The target is an antibiotic biosynthesis monooxygenase from an uncultured Draconibacterium species.

Target sequence: MMFSVIYSFQVKKGSEKLFEADWKELTKMFRDFAGGLGSRLHLAEENSYIAYAQWPNKKAWEEAGNKLPEEALEVRIRMRNSCEAMKTLHQLHLVEDMLVK

Starting nanobody, numbered sequentially along its chain: EVQLVESGGGLVQPGGSLRLSCAASGVTSDTYTMGWFRQAPGKGREFVATHRTVGTDYRTNYADSVKGRFTISRDNAGNSVYLQMNSLRAEDTAVYYCLFHRITKTDAPLGADYWGQGTQVTVSS

A model of the two together, with the target as the first chain:
Amino acid sequence: MMFSVIYSFQVKKGSEKLFEADWKELTKMFRDFAGGLGSRLHLAEENSYIAYAQWPNKKAWEEAGNKLPEEALEVRIRMRNSCEAMKTLHQLHLVEDMLVK
Amino acid sequence: EVQLVESGGGLVQPGGSLRLSCAASGVTSDTYTMGWFRQAPGKGREFVATHRTVGTDYRTNYADSVKGRFTISRDNAGNSVYLQMNSLRAEDTAVYYCLFHRITKTDAPLGADYWGQGTQVTVSS
């Protein structure tokens, strides 16, 4: 029943470290306050990132932003300002898990 | 579409007061955040204050640099937010932007941000 989401981020040149720091802080808040199951951030190409995020179900994902503390808004805005574009690419349901461990 | 109209900026002396207003139209949600960010020349936008509405309840949050001097409030009858700025200092000089933020199923989990055009606040002797 695990639900996963794939995001893409096109980050402004020179903003990569700021983006990564804000992304990490926001991901921690999703885990701490909204039931997020964690996320991985990947560099795909120069300035192009892909994130994989796990959630208990789609409803938890849809409601997650409303559960964050008020401090999260500043982090979200800063992270968004580091990007030229952000997209939700895929909504996924787990079929088989063959990862090591 | 949410539209924001800001007002109340101007020139004041250090120690003075100003009240900023922001009216939102096109609001269709019972849960949303309005607030203020500011931008001084050569700097990025800086958080000032937010007012989050959840039905009839609300929460406020302030940047440390403005706590005790600025108060954010909401119009009970409408979708307007106010920033009372007291004890103004030269470092408060900036363009102040109204923010409207909400999260719906179509923009989860980061939500949508709407910004006003900004109003200039200048604190100078």
């Amino acid at each position: 029943m695990m639900f996963s989401v794939i995001y893409s981020f096109q980050v402004k040149k020179g903003s990569e470290k700021l983006f990564e720091a804000d992304w990490k802080e926001l991901t921690k808040m999703f885990r701490d306050f909204a039931g997020g199951l964690g996320s991985r951030l990947h560099l795909a190409e120069e300035n192009s990132y892909i994130a994989y995020a796990q959630w208990p179900n789609k409803k938890a994902w849809e409601e997650a932003g409303n559960k964050l503390p008020e401090e999260a808004l500043e982090v979200r805005i800063r992270m968004r300002n580091s990007c030229e574009a952000m997209k939700t690419l895929h909504q996924l349901h787990l079929v088989e898990d063959m990862l090591v461990k | 579409e949410v539209q924001l109209v800001e007002s109340g900026g101007g020139l004041v002396q250090p120690g003075g007061s100003l009240r900023l207003s922001c009216a939102a139209s096109g609001v269709t949600s019972d849960t949303y955040t309005m607030g203020w960010f500011r931008q001084a020349p050569g700097k990025g936008r800086e958080f000032v204050a937010t007012h989050r509405t959840v039905g009839t309840d609300y929460r406020t949050n302030y940047a440390d640099s403005v706590k005790g001097r600025f108060t954010i409030s909401r119009d009970n009858a409408g979708n307007s937010v106010y920033l009372q700025m007291n004890s103004l200092r030269a470092e408060d000089t900036a363009v102040y932007y109204c923010l409207f933020h909400r999260i719906t199923k179509t923009d989860a989990p980061l939500g949508a941000d709407y910004w006003g055009q900004g109003t200039q606040v200048t604190v100078s002797s």

All structures and binding effects described here were inferred by computation, and none was observed in an experiment.

The first design combined T33F in CDR1 with A108R and D113V in CDR3, and was predicted to impair binding severely. It could not be placed reliably on the target. In the parent, T33 lay against target L73, A108 touched target E62, and D113 formed a salt bridge with target R80. Valine cannot keep that charge pair, and the other mutations added bulk where small side chains had fitted. Any of them could have been responsible.

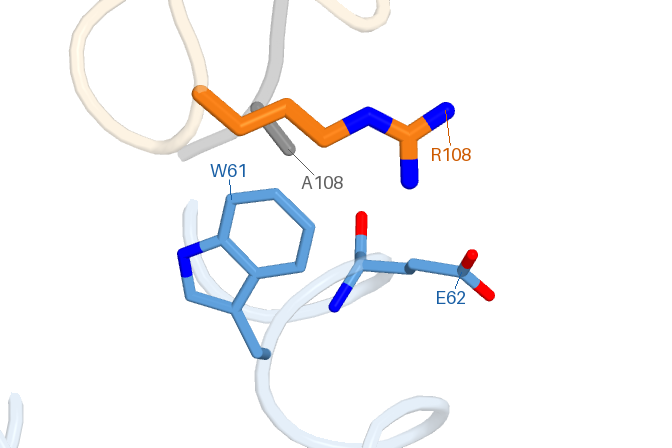
A108R beside target W61 and E62, with the old side chain in gray, the new one in orange and target residues in blue. Here and below, any dashes link polar atoms that lie close in one sampled model; the text goes by what most predictions agree on, which may be fewer bonds.

V54I in CDR2 with I103V in CDR3 was predicted to improve binding. Position 54 had no consistent contact before or after, and the shorter V103 still rested on target G65 and N66. The binder's A108 newly touched target W61. These small differences did not clearly explain the gain. Both mutations were carried forward.

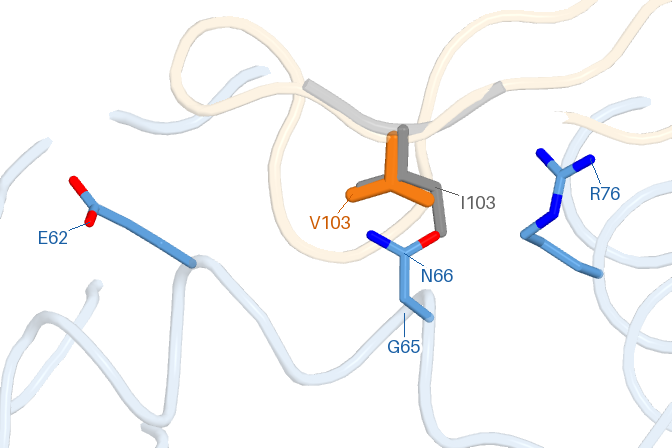
I103V with target E62, G65, N66 and R76.

The next design, T50Y, A108T and L110D, scored far below its parent, and its placement was uncertain. T50 in CDR2 had only grazed target L73, and A108 had sat against target W61 and E62. L110 in CDR3 had nestled among target F30, R76 and M86, with a backbone hydrogen bond to R76. Burying a carboxylate beside phenylalanine and methionine is costly, which made L110D a plausible cause.

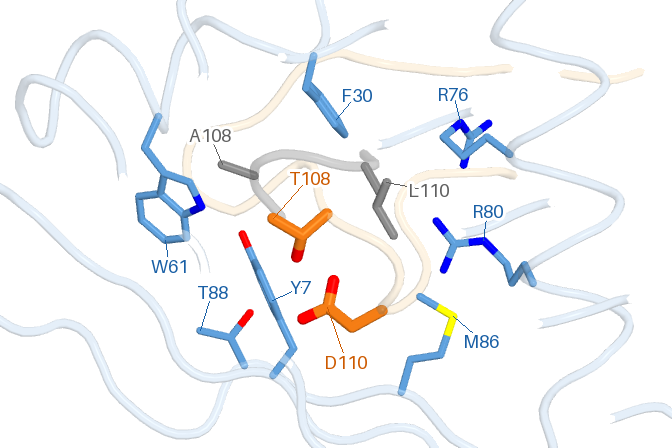
L110D and A108T laid onto the parent's pose, near target Y7, F30, W61, R76 and M86.

Pairing G111L with D113P in CDR3 was predicted to be highly damaging. No dependable complex emerged. The backbone of G111 had hydrogen-bonded to target R80, while D113 had formed salt bridges with target R76 and R80. Glycine can adopt backbone angles that are unfavorable for leucine, and proline restricts the chain further, so the pair may have distorted the loop as well as removing its acid.

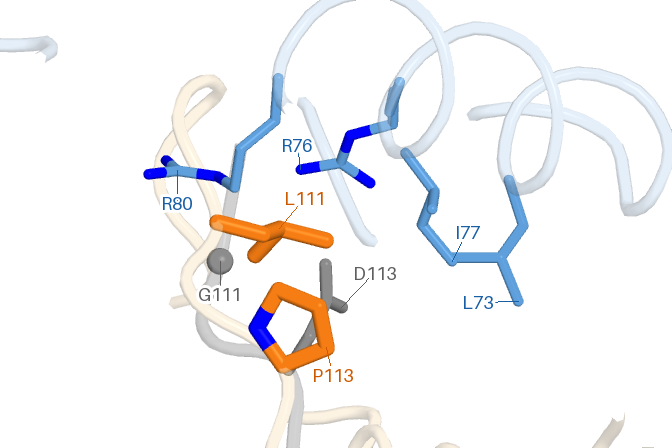
G111L and D113P with target L73, R76, I77 and R80.

L99Y, H101L and A108N, all in CDR3, together scored far below the parent. The model left the binding mode unresolved. L99 and H101 had both covered L73 on a target helix, and H101 had also leaned on and hydrogen-bonded to target R76. Leucine cannot make that side-chain bond, tyrosine may have crowded the helix, and asparagine brought a larger, polar group to the spot beside target W61.

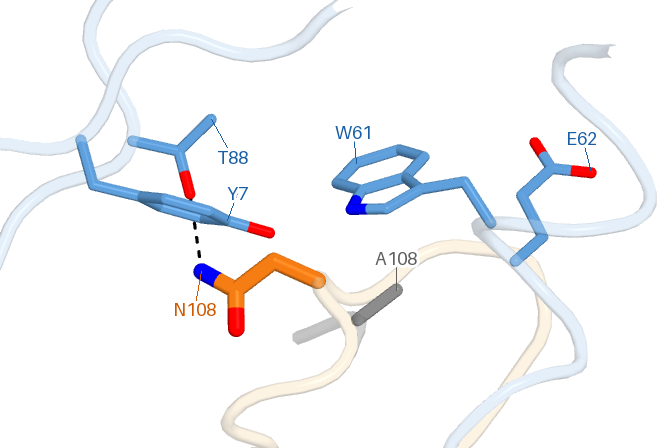
A108N with target Y7, W61, E62 and T88.

A design carrying D30S in CDR1 and T106E and A112V in CDR3 was predicted to be advantageous. None of these positions touched the target consistently in either design, and the binder's V103 lost its contact with target N66. The contacts therefore offered no explanation, though an indirect effect on loop shape was possible. This design became the parent.

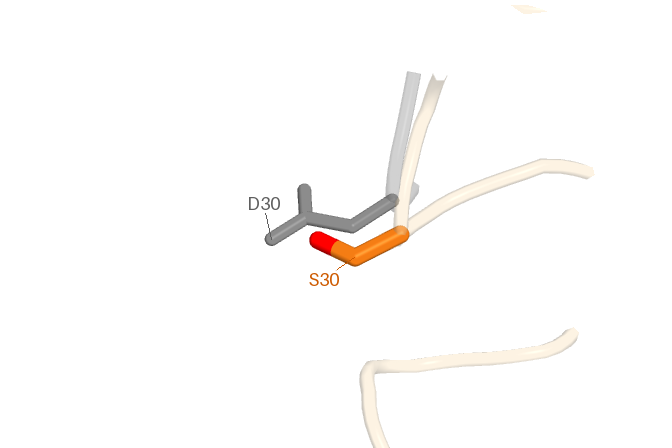
D30S, with no target residue close enough to be drawn.

The CDR3 mutations L99F, L110K and D113E were predicted to impair binding greatly, and gave no trustworthy arrangement of the two proteins. L99 had fitted against target L73 and I77. D113E preserved the charge that had paired with target R76 and R80, although with a longer reach. L110K put a positive charge near those same arginines, in place of a leucine touching target F30 and M86, and seemed the poorest chemical match.

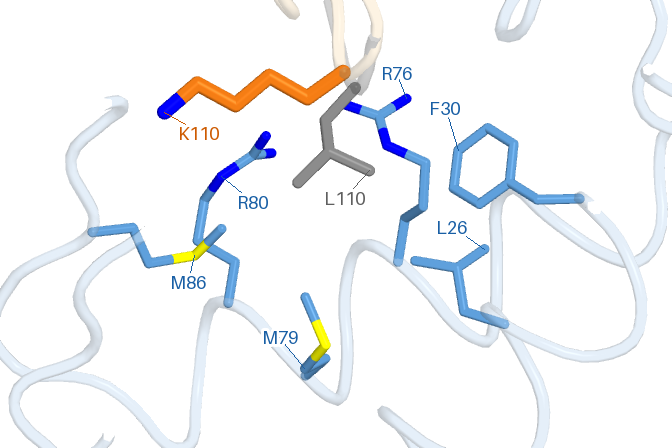
L110K among target L26, F30, R76, M79, R80 and M86.

Next came H101F, D107L and A108G in CDR3, which scored above the parent. F101 kept the contacts with target L73 and R76 but gave up histidine's hydrogen bond. D107 had made no lasting contact, whereas L107 lay across Y7, M86, K87 and T88 on the target's strands and hydrogen-bonded to Y7 through its backbone. G108 only brushed target W61.

The binder's E106 gained a backbone hydrogen bond to target T88, and its P109 reached target A64. In CDR2, R52 exchanged hydrogen bonds with the backbone of target N66 and L68 for one with G65. A reasonable inference was that leucine supplied a new hydrophobic contact while glycine let the loop settle, although their effects were not separated. All three mutations were kept.

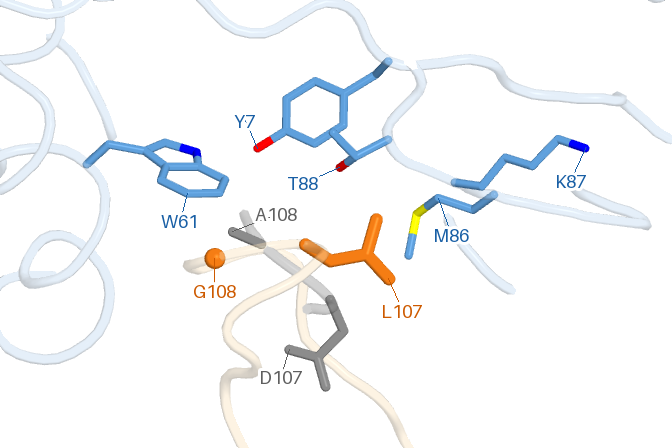
D107L and A108G, with the old binder laid onto the new pose, near target Y7, W61, M86, K87 and T88.

L99F, L107M and L110Q were predicted to be very damaging as a set. F99 lost leucine's contact with target L73. M107 retained only target M86 and no longer hydrogen-bonded to Y7. Q110 still touched target Y7 and M86, but lost F9, F30 and the backbone bond to R76. A polar amide probably suited this aromatic pocket poorly, and a regained salt bridge from the binder's D113 to target R80 evidently did not compensate.

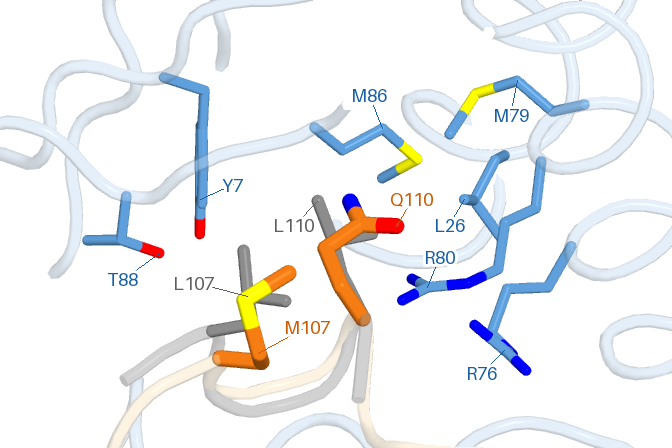
L110Q and L107M with target Y7, L26, R76, M79, R80, M86 and T88.

With T31Q in CDR1 and L107V and D113W in CDR3, the design scored below its parent. Q31 gained a hydrogen bond to target N66, and W113 traded the salt bridge with target R76 for contact along R76, I77 and R80. V107 made a backbone hydrogen bond to target T88 but lost leucine's side-chain contacts, and the binder's E106 lost its own bond to T88. Valine may have been too short to cover the strands.

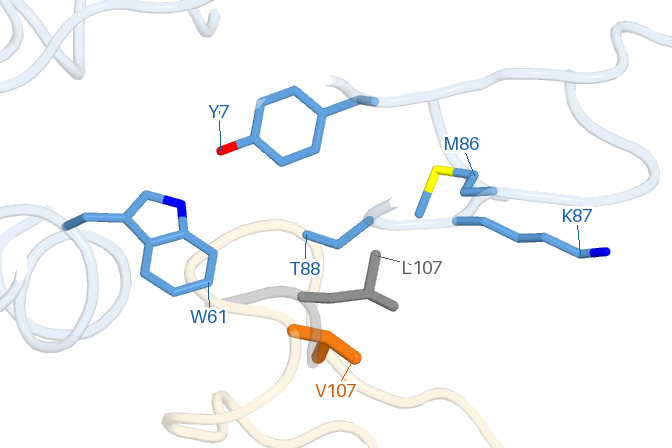
L107V with target Y7, W61, M86, K87 and T88.

The combination of T31Y, T50M and L110I was predicted to impair binding markedly. Y31 remained at the fringe of target N66. M50 reached target E70 and L73, while the binder's T33 lost L73 and its R52 lost a salt bridge with E70. I110 touched target Y7, F9, M79 and M86, but no longer F30, and its backbone bond to R76 disappeared. Isoleucine is as hydrophobic as leucine, so its earlier branching may have mattered, though disruption around M50 was also a candidate.

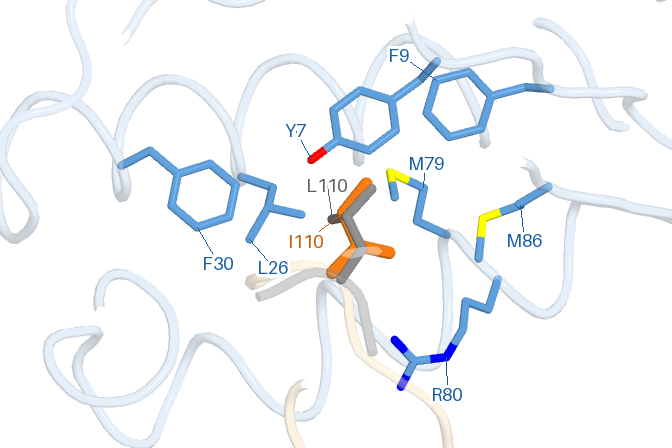
L110I among target Y7, F9, L26, F30, M79 and M86.

R52L in CDR2, joined by P109L and L110W in CDR3, scored far below the parent. The nanobody had no well-defined position on the target. Leucine could replace neither R52's salt bridge with target E70 nor its hydrogen bond to the backbone of G65. P109 had set its rigid ring against target F30, W61 and A64, and tryptophan was probably too large for the neighboring pocket that held L110.

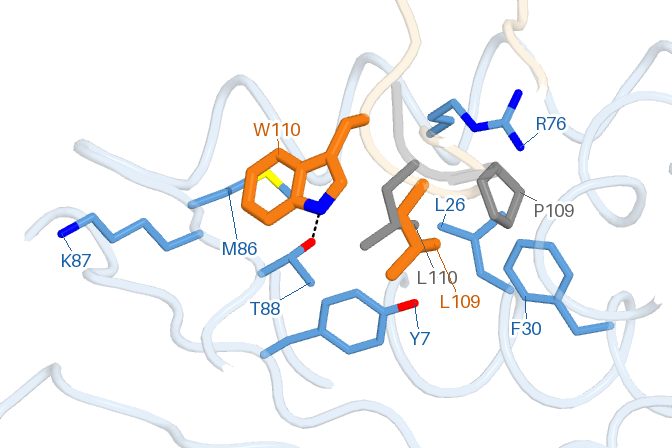
L110W and P109L with target Y7, L26, F30, R76 and M86.

Another design introduced R59K in CDR2 and G108H and L110S in CDR3, and was predicted to be severely damaging. Its docking was too uncertain to interpret. Lysine kept the charge with which R59 had paired with target E70. The other changes were more drastic: histidine added a ring next to target W61, and serine would have left much of the space among target Y7, F9, F30 and M86 unfilled.

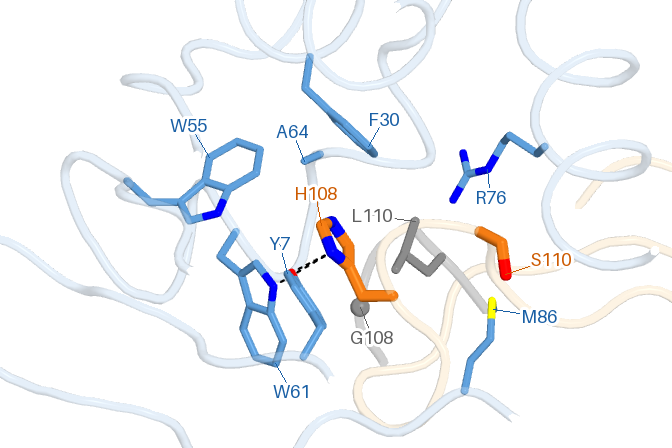
L110S and G108H with target Y7, F30, W55, W61, A64, R76 and M86.

F101N with the reversion L107D scored far below the parent. N101 still touched target L73 and formed a hydrogen bond to R76, replacing the ring's contact with that arginine. D107 lost all steady contact with the target's strands, and the backbone bond from the binder's E106 to target T88 vanished too. This supported the inference that hydrophobic contact at 107 mattered, although F101N may have shared in the loss.

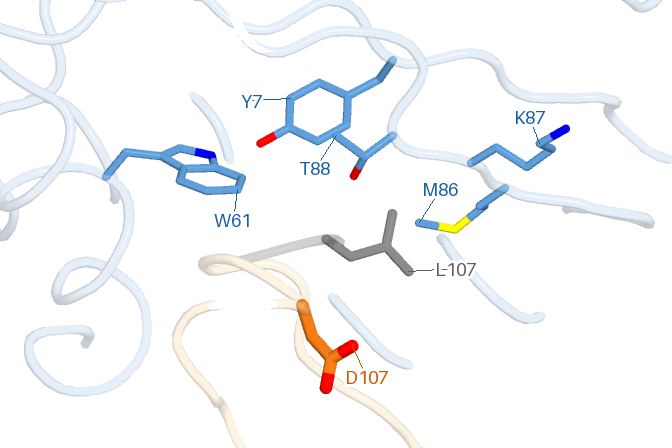
L107D with target Y7, W61, M86, K87 and T88.

Mutating CDR3 with E106L and L110M was predicted to impair binding heavily, and no credible binding mode was found. E106 had bonded to target T88 through its backbone, which leucine could in principle also do. Methionine is hydrophobic, but longer and more flexible than leucine, and may have fitted less well among target Y7, F9, F30 and M86. Neither change obviously accounted for so large a drop.

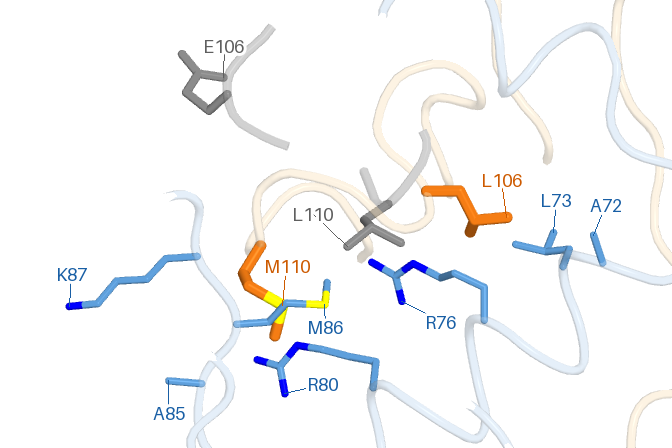
L110M and E106L laid onto the parent's pose, near target L73, R76, R80, M86 and K87.

R52W, L99F and L110A together scored far below the parent, again without a reliable model of the complex. Tryptophan removed the charge that had paired with target E70, phenylalanine enlarged the residue facing target L73, and alanine removed most of the side chain that had filled the aromatic pocket. Each altered an established contact, so the loss could not be assigned to one.

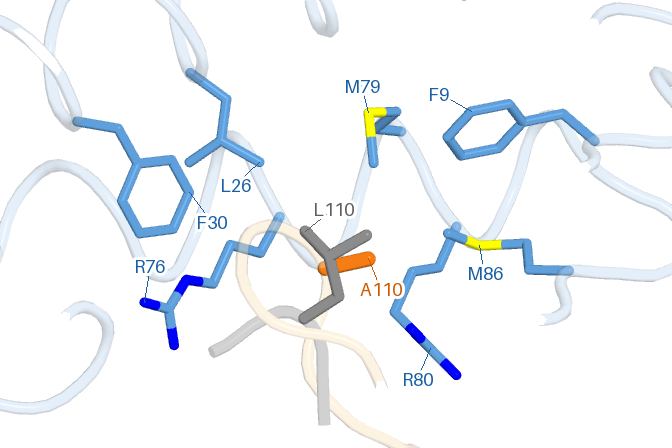
L110A among target F9, L26, F30, R76, M79, R80 and M86.

T31S in CDR1, T53V in CDR2 and D113P in CDR3 were predicted to improve binding. S31 stayed at the margin of target N66, and position 53 remained without a steady contact. P113 gave up the salt bridge with target R76 and the contact with I77, and rested against R80. The binder's R52 gained hydrogen bonds to the backbone of target N66 and L68, and its I54 reached N66. Some contacts were lost, including the backbone bond from the binder's L107 to target Y7.

An acid at 113 was thus dispensable in this setting. The earlier drop with D113P may have come from its partner G111L, or from the different loop sequence at that stage. All three mutations passed into the new parent.

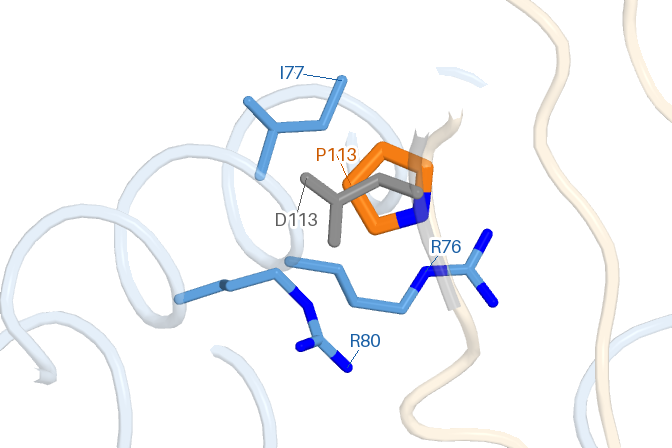
D113P with target R76, I77 and R80.

The CDR3 pair G108L and V112Y was predicted to be strongly damaging, despite forming new contacts. L108 lay against target W61 and E62 and made backbone hydrogen bonds to Y7 and W61, while Y112 leaned on target R80. However, the binder's L107 lost target Y7, L110 lost target F30, and framework F47 lost target E74. The binder's R52 also came close to the like charge of target R76. The added bulk seemed to have shifted the nanobody out of its better fit.

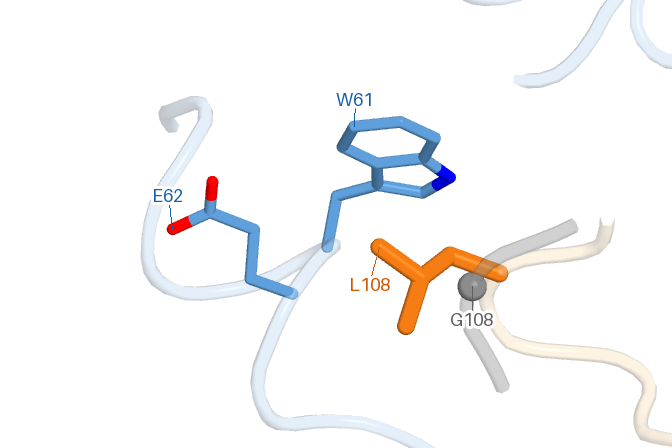
G108L beside target W61 and E62.

The best design overall was the one that added T31S, T53V and D113P, retaining D30S, V54I, H101F, I103V, T106E, D107L, A108G and A112V from earlier parents. It scored far above the starting nanobody, and its interface was modelled with confidence.

Its sequence: EVQLVESGGGLVQPGGSLRLSCAASGVTSSSYTMGWFRQAPGKGREFVATHRVIGTDYRTNYADSVKGRFTISRDNAGNSVYLQMNSLRAEDTAVYYCLFFRVTKELGPLGVPYWGQGTQVTVSS

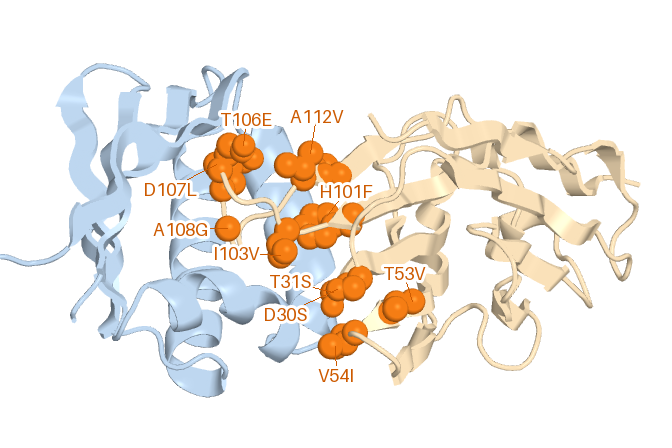
The whole final complex, with the target in pale blue, the binder in pale orange and side chains that differ from the start as orange spheres.

For this target, the predictions favored a hydrophobic CDR3 with closely fitted side chains. L110 occupied the pocket formed by target Y7, F9, F30 and M86, with P109 beside it against target F30, W61 and A64. Every design that replaced L110 scored far lower, whether the substitute was charged, polar, small, large or similarly hydrophobic, although each also carried other mutations. Leucine was likewise favored at 107, over target Y7 and K87, while the binder's backbone at 105 and 106 hydrogen-bonded to target Q91 and T88.

The target's helical surface at L73, E74 and I77 was best covered by L99 and F101 together with framework F37, F47 and W115. The favored polar anchor was R52, which paired with target E70 and bonded to the backbone of G65, N66 and L68. Near target R80, the predictions favored glycine at 111 and accepted proline at 113 without a salt bridge.

They argued for keeping 108 very small, and against aromatic residues at 99, an acid at 107 and loss of the arginine at 52. Because mutations always came in groups, these preferences remained inferences, but added contacts were repeatedly of little predicted value when the leucines at 107 and 110 lost their fit.